Binder design against a short chain dehydrogenase-like domain

The target was a short chain dehydrogenase-like proteobacteria domain-containing protein from Sphingomonadales, possibly a single domain of the full protein. The site combined helical surfaces with a strand and the loops flanking it, and the binder was an 83-residue minibinder. All structures and outcomes here were computed, and none rests on a binding measurement.

Target sequence: MTILRVEGLPEGALDAAAAFHTIWLPRALAQLPPRSGEGDHAQHGGGESPSRESPPPAAAPPPPPRAGEDLVIVFPPATHEHRGWRLAAVQNLARVAAPLRVNGIAANDETAIARTLAFLQDAPGVTGQVLEVGPR

Starting binder: SIKNTVIKYLKFLAENVEDEEIKKVLEKYVKIFESKKKISPKELLKIGEELDNKVDAIAKRKNIDYALSVAEKILFLLKLEQQ

Structure prediction before any mutation:
């Protein structure tokens, strides 16, 4: 499980979201395996073509090795206005990373963070969630 | 399964929530999900929405800053399985 600790974000939700997506999102993506599917090109319907030969199918390549680890993003505690953009960012990362898991923890207390990490290790179906822990 | 994931998630939330009324609702819904041998995706979402609404009503009445989005989490997981 890879841990990315986010710090130094601006206080306002719009500025914080922009800074996360500029600074921290690339770092998060760097912890994940490369995305498959970069070769998806829409076929543009030009004119009709004569029948095309279909080459024999090549032998299927082996599946890509399981590379990378589950990712946890640790956010500082924040006001409710940050919940929307944090959840959306974590969910988008979780979609890209599947079957690897991506979750967030919003907390300041290291004991609460450790307890939440232990929960995430023991709950393999949990992905795309931001867990707010340790309010006083 | 998604049901089992939801159960684990709700147990974690129940262990970490401070408000006793919200905690009791979470524990009740853990038992509801545990009682169902088979559950359709539609029923899973319906029960999740009922839970979210009950918790939201308590939080608003008591002026507690607590957000629960179990139905959204179920939908996210269902879509992820479809790929």
């Amino acid at each position: 499980m890879t841990i990315l600790r986010v710090e130094g974000l601006p206080e306002g939700a719009l500025d914080a979201a922009a800074a996360f997506h500029t600074i921290w999102l690339p770092r998060a993506l760097a912890q994940l395996p490369p995305r498959s599917g970069e070769g998806d090109h829409a076929q543009h319907g030009g004119g009709e073509s004569p029948s095309r030969e279909s080459p024999p199918p090549a032998a299927a390549p082996p599946p890509p090795p399981r590379a990378g680890e589950d990712l946890v993003i640790v956010f500082p505690p924040a006001t409710h206005e940050h919940r929307g953009w944090r959840l959306a960012a974590v969910q988008n990362l979780a979609r890209v990373a599947a079957p690897l898991r991506v979750n967030g923890i919003a907390a300041n207390d290291e004991t609460a963070i450790a307890r939440t990490l232990a929960f995430l290790q023991d709950a393999p179906g949990v992905t795309g969630q931001v867990l707010e822990v340790g309010p006083r | 399964s998604i049901k089992n994931t939801v159960i684990k998630y709700l147990k974690f939330l129940a262990e970490n929530v401070e408000d006793e009324e919200i905690k009791k609702v979470l524990e009740k819904y853990v038992k509801i999900f545990e009682s169902k041998k088979k559950i359709s995706p539609k029923e899973l979402l319906k029960i999740g929405e009922e839970l979210d609404n009950k918790v939201d009503a308590i939080a608003k009445r008591k002026n507690i800053d607590y957000a629960l989005s179990v139905a959204e989490k179920i939908l996210f997981l269902l879509k992820l399985e479809q790929q």

In the starting model, binder helix 1 laid T5, K8, Y9 and F12 along the target's T116 to V133 region. Binder loop residues D65 and A67 met target R83, while helix 4 presented K73, F76 and L80 to the surface around target Q91, R95 and Q129. Each trial mutated the best binder so far, the current lead, and was compared with it.

1. F76H gave a large predicted loss. The phenylalanine, on helix 4, had rested against target Q91, A94, R95, T127 and G128, and the histidine variant could not be placed reliably. In this starting arrangement, a smaller, more polar ring was probably a poor match for the methyl groups and aliphatic stretches of those residues.

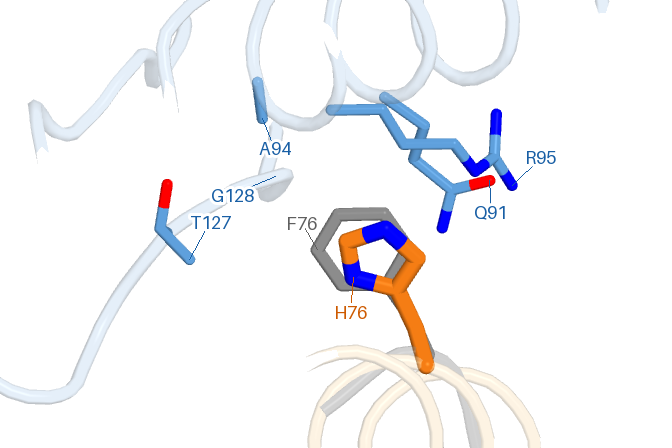
F76H overlaid on the earlier pose near target Q91, A94, R95, T127 and G128, with the old side chain gray, the new one orange and target residues blue. Dashes in these pictures mark polar contacts in a single prediction; the text goes by what most predictions agree on, which may be fewer bonds.

2. F12S/D65M/E72D ranked far lower, and no trustworthy complex emerged. Binder F12 had covered a largely hydrophobic patch of target T116, F119, L131 and V133, D65 had formed a salt bridge with target R83, and E72 had only grazed target L87. Losing either the ring or the charge pair could have been costly, but the combination did not separate them.

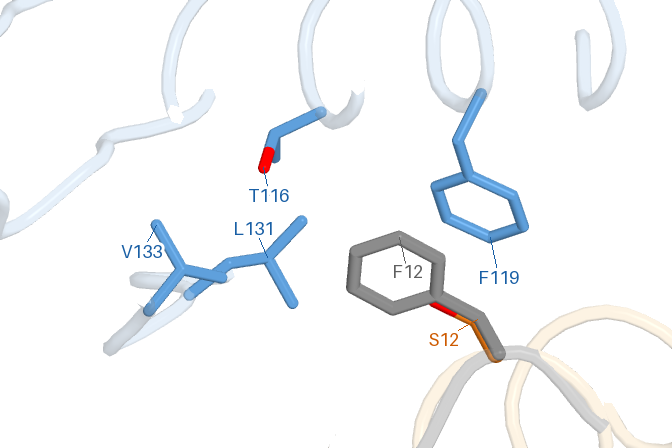
F12S overlaid on the earlier pose, with target T116, F119, L131 and V133.

3. With T5Q, predicted affinity was much lower. The threonine on helix 1 had sat against target G125 and V126, whereas the glutamine variant had no dependable binding mode. A compact side chain may have fitted this close approach to the target loop better than a long, flexible amide.

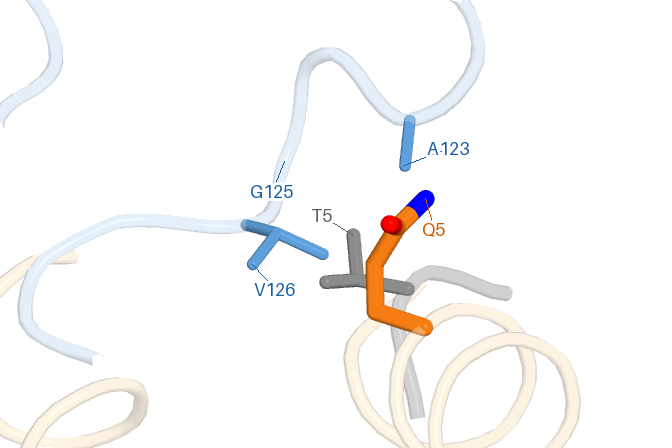
T5Q beside target A123, G125 and V126.

4. F12A was strongly disfavored by the calculation, which left the binder's position uncertain. This mutation removed the ring from target T116, F119, L131 and V133 with no other change. A methyl group presumably covered too little of that patch, which suggested that helix 1 needed a bulky anchor here.

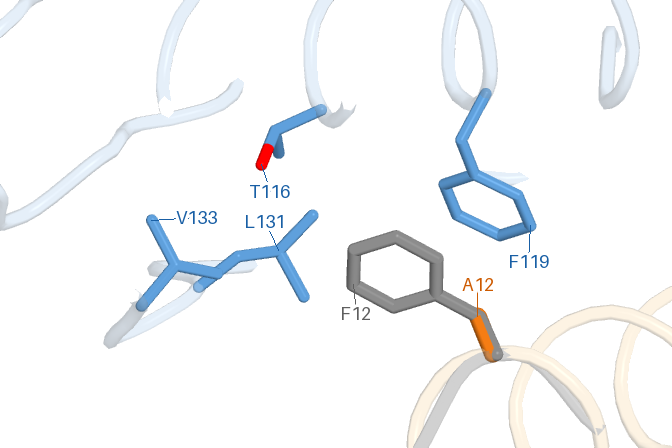
F12A overlaid on the earlier pose, facing target T116, F119, L131 and V133.

5. F12E/A67G/E72V was predicted to be very damaging, and no convincing complex formed. It put a carboxylate where F12 had met the hydrophobic patch, removed the A67 methyl that touched target R83, and replaced E72 at the edge of target L87. Given F12A, losing the ring was a likely cause, though the other mutations may have contributed.

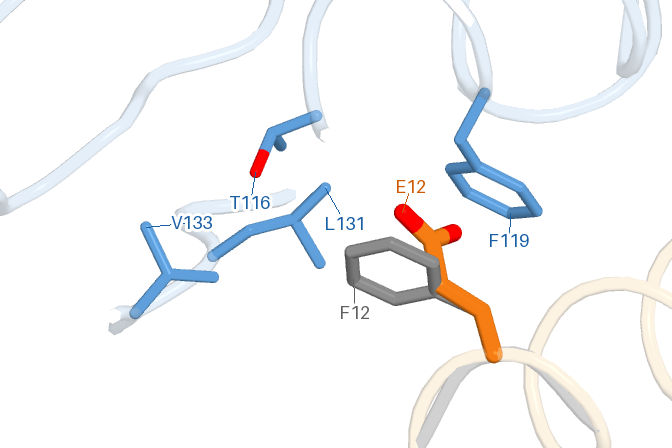
F12E overlaid on the earlier pose, with target T116, F119, L131 and V133.

6. T5R/K8H/E18S ranked far below the current lead, and the binder shifted. R5 merely brushed target P124 in place of packing on G125 and V126. H8 lay against target F119, giving up the lysine's contact with A123 and its hydrogen bond to the D122 backbone. S18 gained hydrogen bonds to target E132, and binder K60 and D65 reached target H80 and A78, respectively. These gains apparently did not offset the losses, which included the D65 salt bridge to target R83 and the K73 hydrogen bond to target Q129.

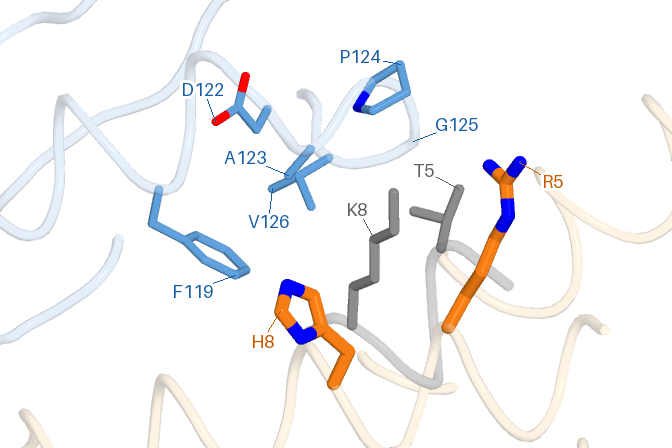
K8H and T5R near target F119, D122, A123, P124, G125 and V126.

7. T5I/A67S/L77N produced a large predicted loss. I5 still touched target G125 and V126, and S67 still touched target R83. On helix 4, N77 kept the leucine's marginal contact with target G125 and T127 and just reached Q129. So little changed that the contacts did not explain the result.

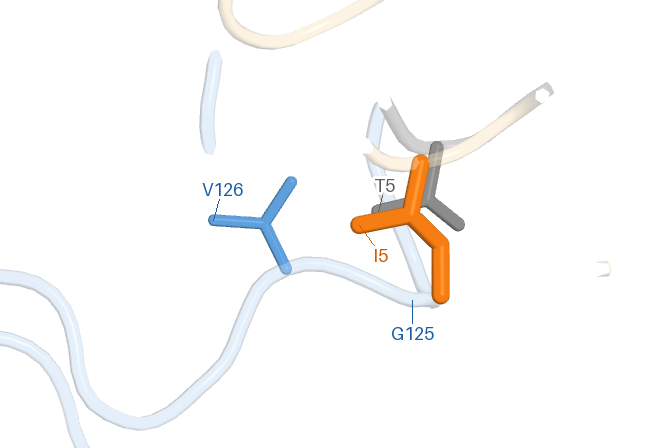
T5I against target G125 and V126.

8. Predicted affinity was far lower for N16L/K73E/L80A, whose placement was unresolved. Binder N16 had only skimmed target R115, but K73 had hydrogen bonded to target Q129 and L80 had leaned on target R95 and A98. Reversing a charge and trimming a hydrophobic side chain together may have undermined helix 4.

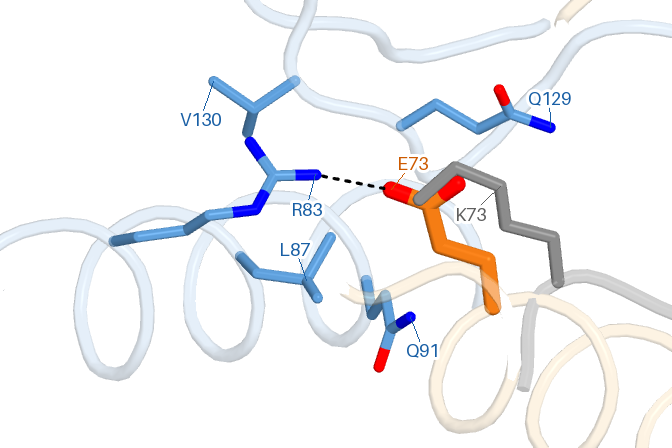
K73E with target R83, L87, Q91, Q129 and V130.

9. L13R was predicted to be advantageous and became the current lead. Neither leucine nor arginine at this helix 1 position made a persistent target contact, and binder K73 lost its hydrogen bond to target Q129. The gain therefore had no evident explanation at the interface.

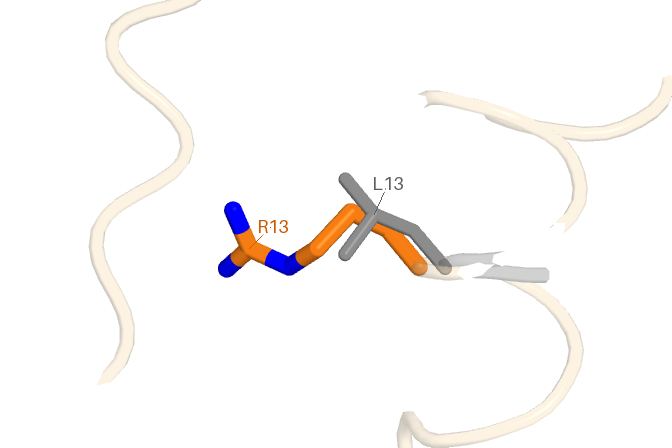
L13R, with no target residue close enough to be drawn.

10. The calculation strongly disfavored K8V/F76M/L77W and found no reliable pose. Valine could not reproduce the K8 hydrogen bond to the target D122 backbone, and methionine replaced the ring lying on target Q91, R95, T127 and G128. Tryptophan added bulk where L77 had lightly touched target G125 and T127. Crowding was plausible, but no single mutation could be blamed.

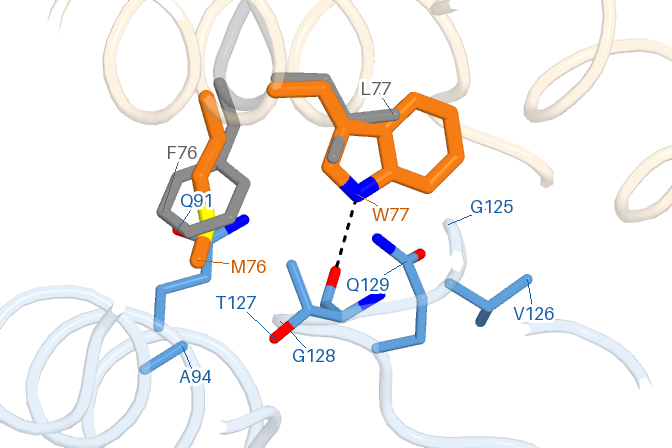
F76M and L77W near target Q91, A94 and G125 to Q129.

11. Y9L/D65N/L80I ranked much lower. L9 met target F119 and Q129 instead of L131, and I80 kept only a glancing contact with target R95, A94 and A98. N65 hydrogen bonded to target R83 and the A78 backbone and lay against T79 and H80, while binder N16 reached target V133. The new contacts may not have repaid the lost salt bridge to R83 and the looser packing at position 80.

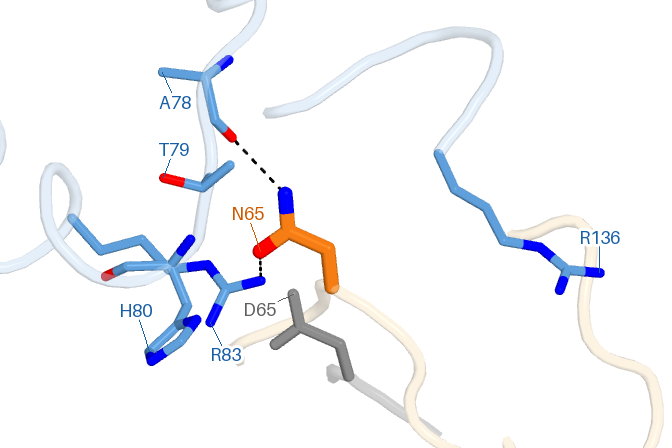
D65N among target A78, T79, H80, R83 and R136.

12. A67S/S69D/K73N brought a predicted gain and was carried forward. S67 stayed against target R83, and D69, in the same loop, came just within reach of that arginine, where serine had made no lasting contact. N73 restored a hydrogen bond to target Q129, although binder F76 lost touch with target R95. The short amide and the more negative charge near R83 could both have helped. A67S had also been present in trial 7, so it did not ensure a gain.

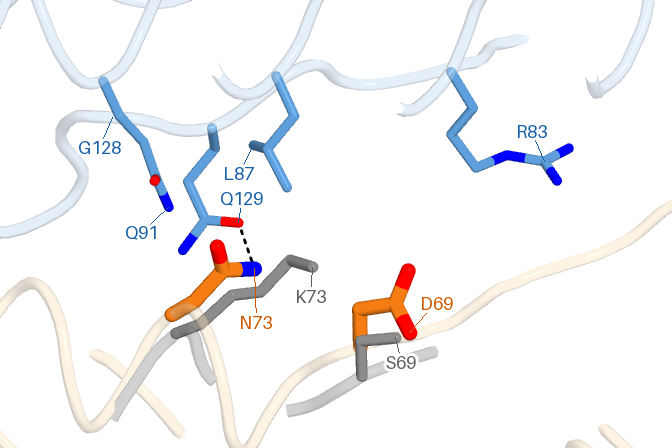
K73N and S69D with target R83, L87, Q91, G128 and Q129.

13. E72K/L77I/L80D was predicted to be severely damaging. K72 settled against target L87, I77 traded light contact with target G125 and T127 for Q129, and D80 lost the leucine's packing on target R95. Binder F12, N16 and F76 picked up contacts with target L131, V133 and R95, respectively, without rescuing the design. Lost hydrophobic contact at position 80 and added positive charge near an arginine-rich surface were both possible causes.

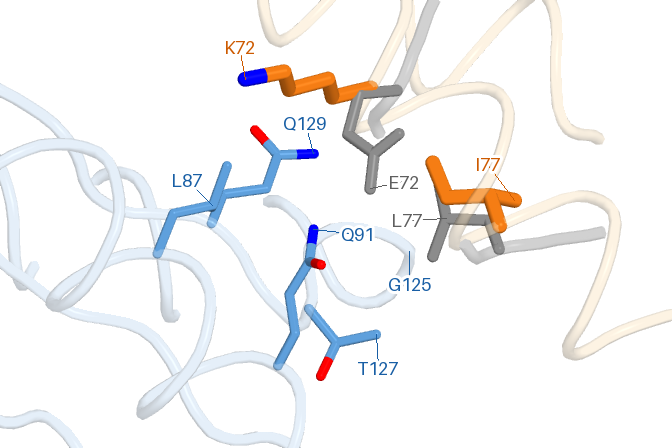
E72K and L77I near target L87, Q91, G125, T127 and Q129.

14. Predicted affinity was higher with E18F/K60E/F76M, which became the current lead in a shifted pose. Positions 18 and 60 had made no stable target contact. Now F18, in a loop, lay on target G134, P135 and R136, while E60, on helix 3, formed a salt bridge with target R83 and a hydrogen bond to H80. M76 packed against target A94, R95 and T127, leaving Q91 and G128. Binder Y9 gained target F119 and V126, F12 exchanged target V133 for R115, T5 left target V126, and D65 released target R83. Putting an acid in place of a lysine opposite R83 made good chemical sense, but its effect was not isolated.

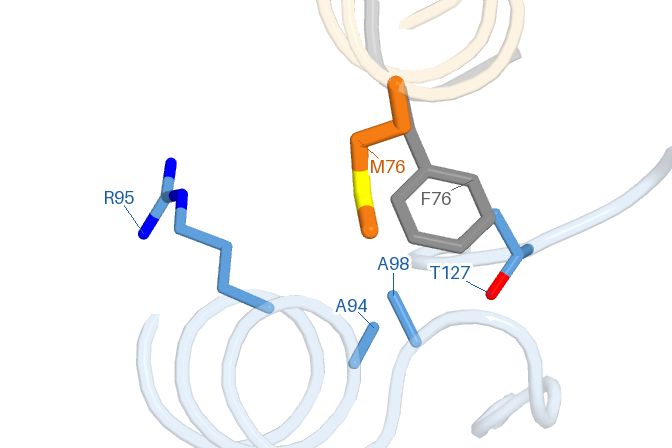
F76M with target A94, R95, A98 and T127, the old binder overlaid on the new pose.

15. I64L was predicted to be tolerated, with essentially no change in rank, so the current lead stayed. Both isomers only brushed target H80 and R83, and binder Y66 gained contact with target E132. This peripheral loop position seemed indifferent to the change in branching.

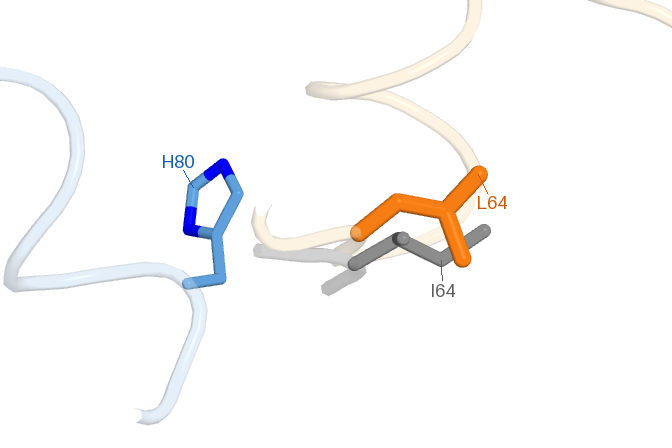
I64L beside target H80.

16. F12Y/F18I/D69E ranked about level with the current lead and was not kept. Y12 preserved the packing on target R115, T116, F119 and L131 and added hydrogen bonding to T116, whereas I18 lost the contact with target G134 to R136. E69 retained the aspartate's hydrogen bonds to target Q91 and Q129, the latter through its backbone, and added packing on Q91 and L87. Binder S67 also reached L87. Gains and losses may have cancelled.

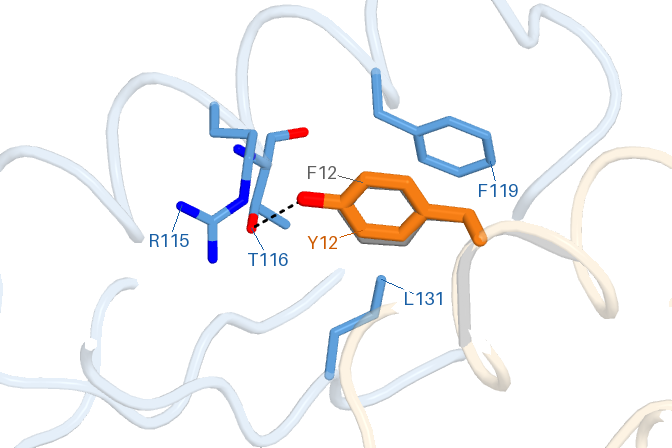
F12Y against target R115, T116, F119 and L131.

17. F18N/D56E/Y66R left predicted affinity about the same and was set aside. N18 made no sustained contact, and E56 on helix 3 kept the aspartate's salt bridge to target R83. R66 exchanged a backbone hydrogen bond to target R83 for a salt bridge and hydrogen bond with target E132. Elsewhere, binder S67 gained target R83, F12 lost target R115, and D65 lost a salt bridge to target R86. The loop appeared to allow alternative polar pairings.

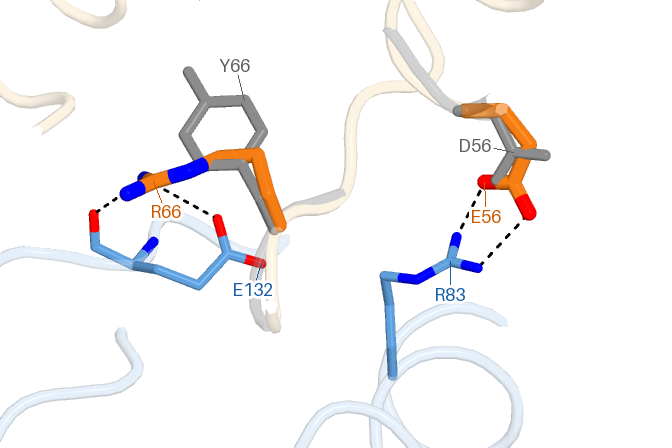
Y66R and D56E with target R83 and E132.

18. The calculation was roughly neutral on F12W/F18L/M76S, and the current lead remained. W12 covered target T116, F119 and L131 and reached V133 instead of R115, again consistent with a need for aromatic bulk. L18 made no enduring contact, and S76 gave up target A94 and R95, retaining only a faint touch on T127. Either tryptophan compensated, or position 76 mattered less in this pose than at the start.

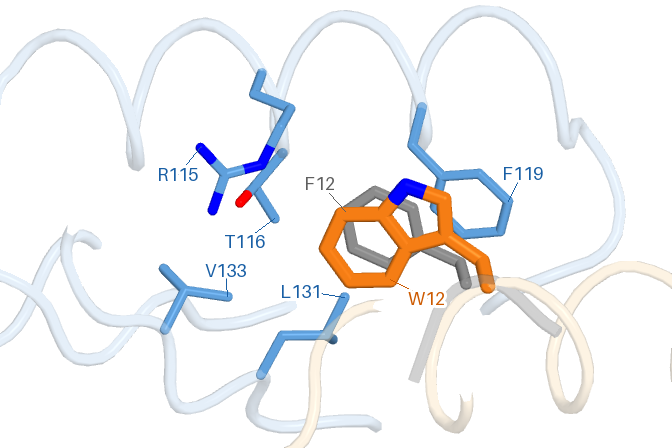
F12W with target R115, T116, F119, L131 and V133.

The best design came from trial 14 and carried L13R/E18F/K60E/A67S/S69D/K73N/F76M. It ranked far higher than the start, with a confidently predicted interface. In that model, binder R13 formed a salt bridge with target E132, S67 hydrogen bonded to target V130 and E132, and N73 hydrogen bonded to the backbone of target G125 and T127.

Final binder: SIKNTVIKYLKFRAENVFDEEIKKVLEKYVKIFESKKKISPKELLKIGEELDNKVDAIAERKNIDYSLDVAENILMLLKLEQQ

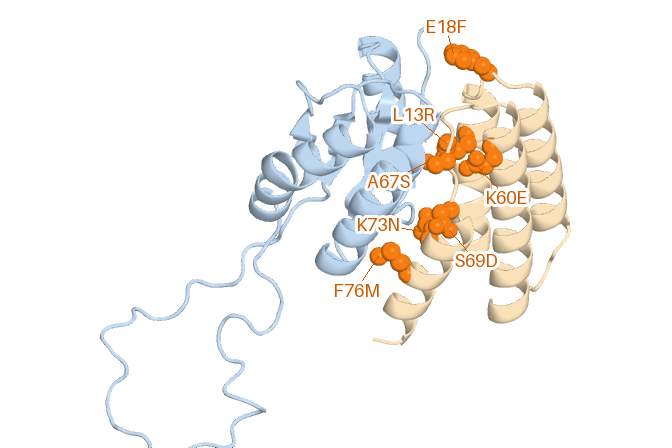
The whole final complex, with the target pale blue, the binder pale orange and side chains that differ from the start as orange spheres.

Overall, the predictions favored an aromatic anchor at binder position 12, over target T116, F119 and L131. Tyrosine and tryptophan appeared in tolerated variants, while every variant with a small or acidic residue there ranked far lower. They also favored keeping the compact T5 beside target G125 and, on evidence from combined mutations only, K8, Y9, L77 and L80. Arginine at position 13 was favored on its own.

Around that anchor, the predictions favored acids at binder positions 56 and 60 facing target R83, D65 near target R86, and E72 near target R95, with D69 and N73 hydrogen bonding to target Q91 and the G125 to Q129 segment. Position 76 took methionine in the final pose and seemed more forgiving there, while positions 18, 64 and 66 allowed variation. The clearest changes to avoid, each computed singly in the starting design, were alanine at 12, glutamine at 5 and histidine at 76.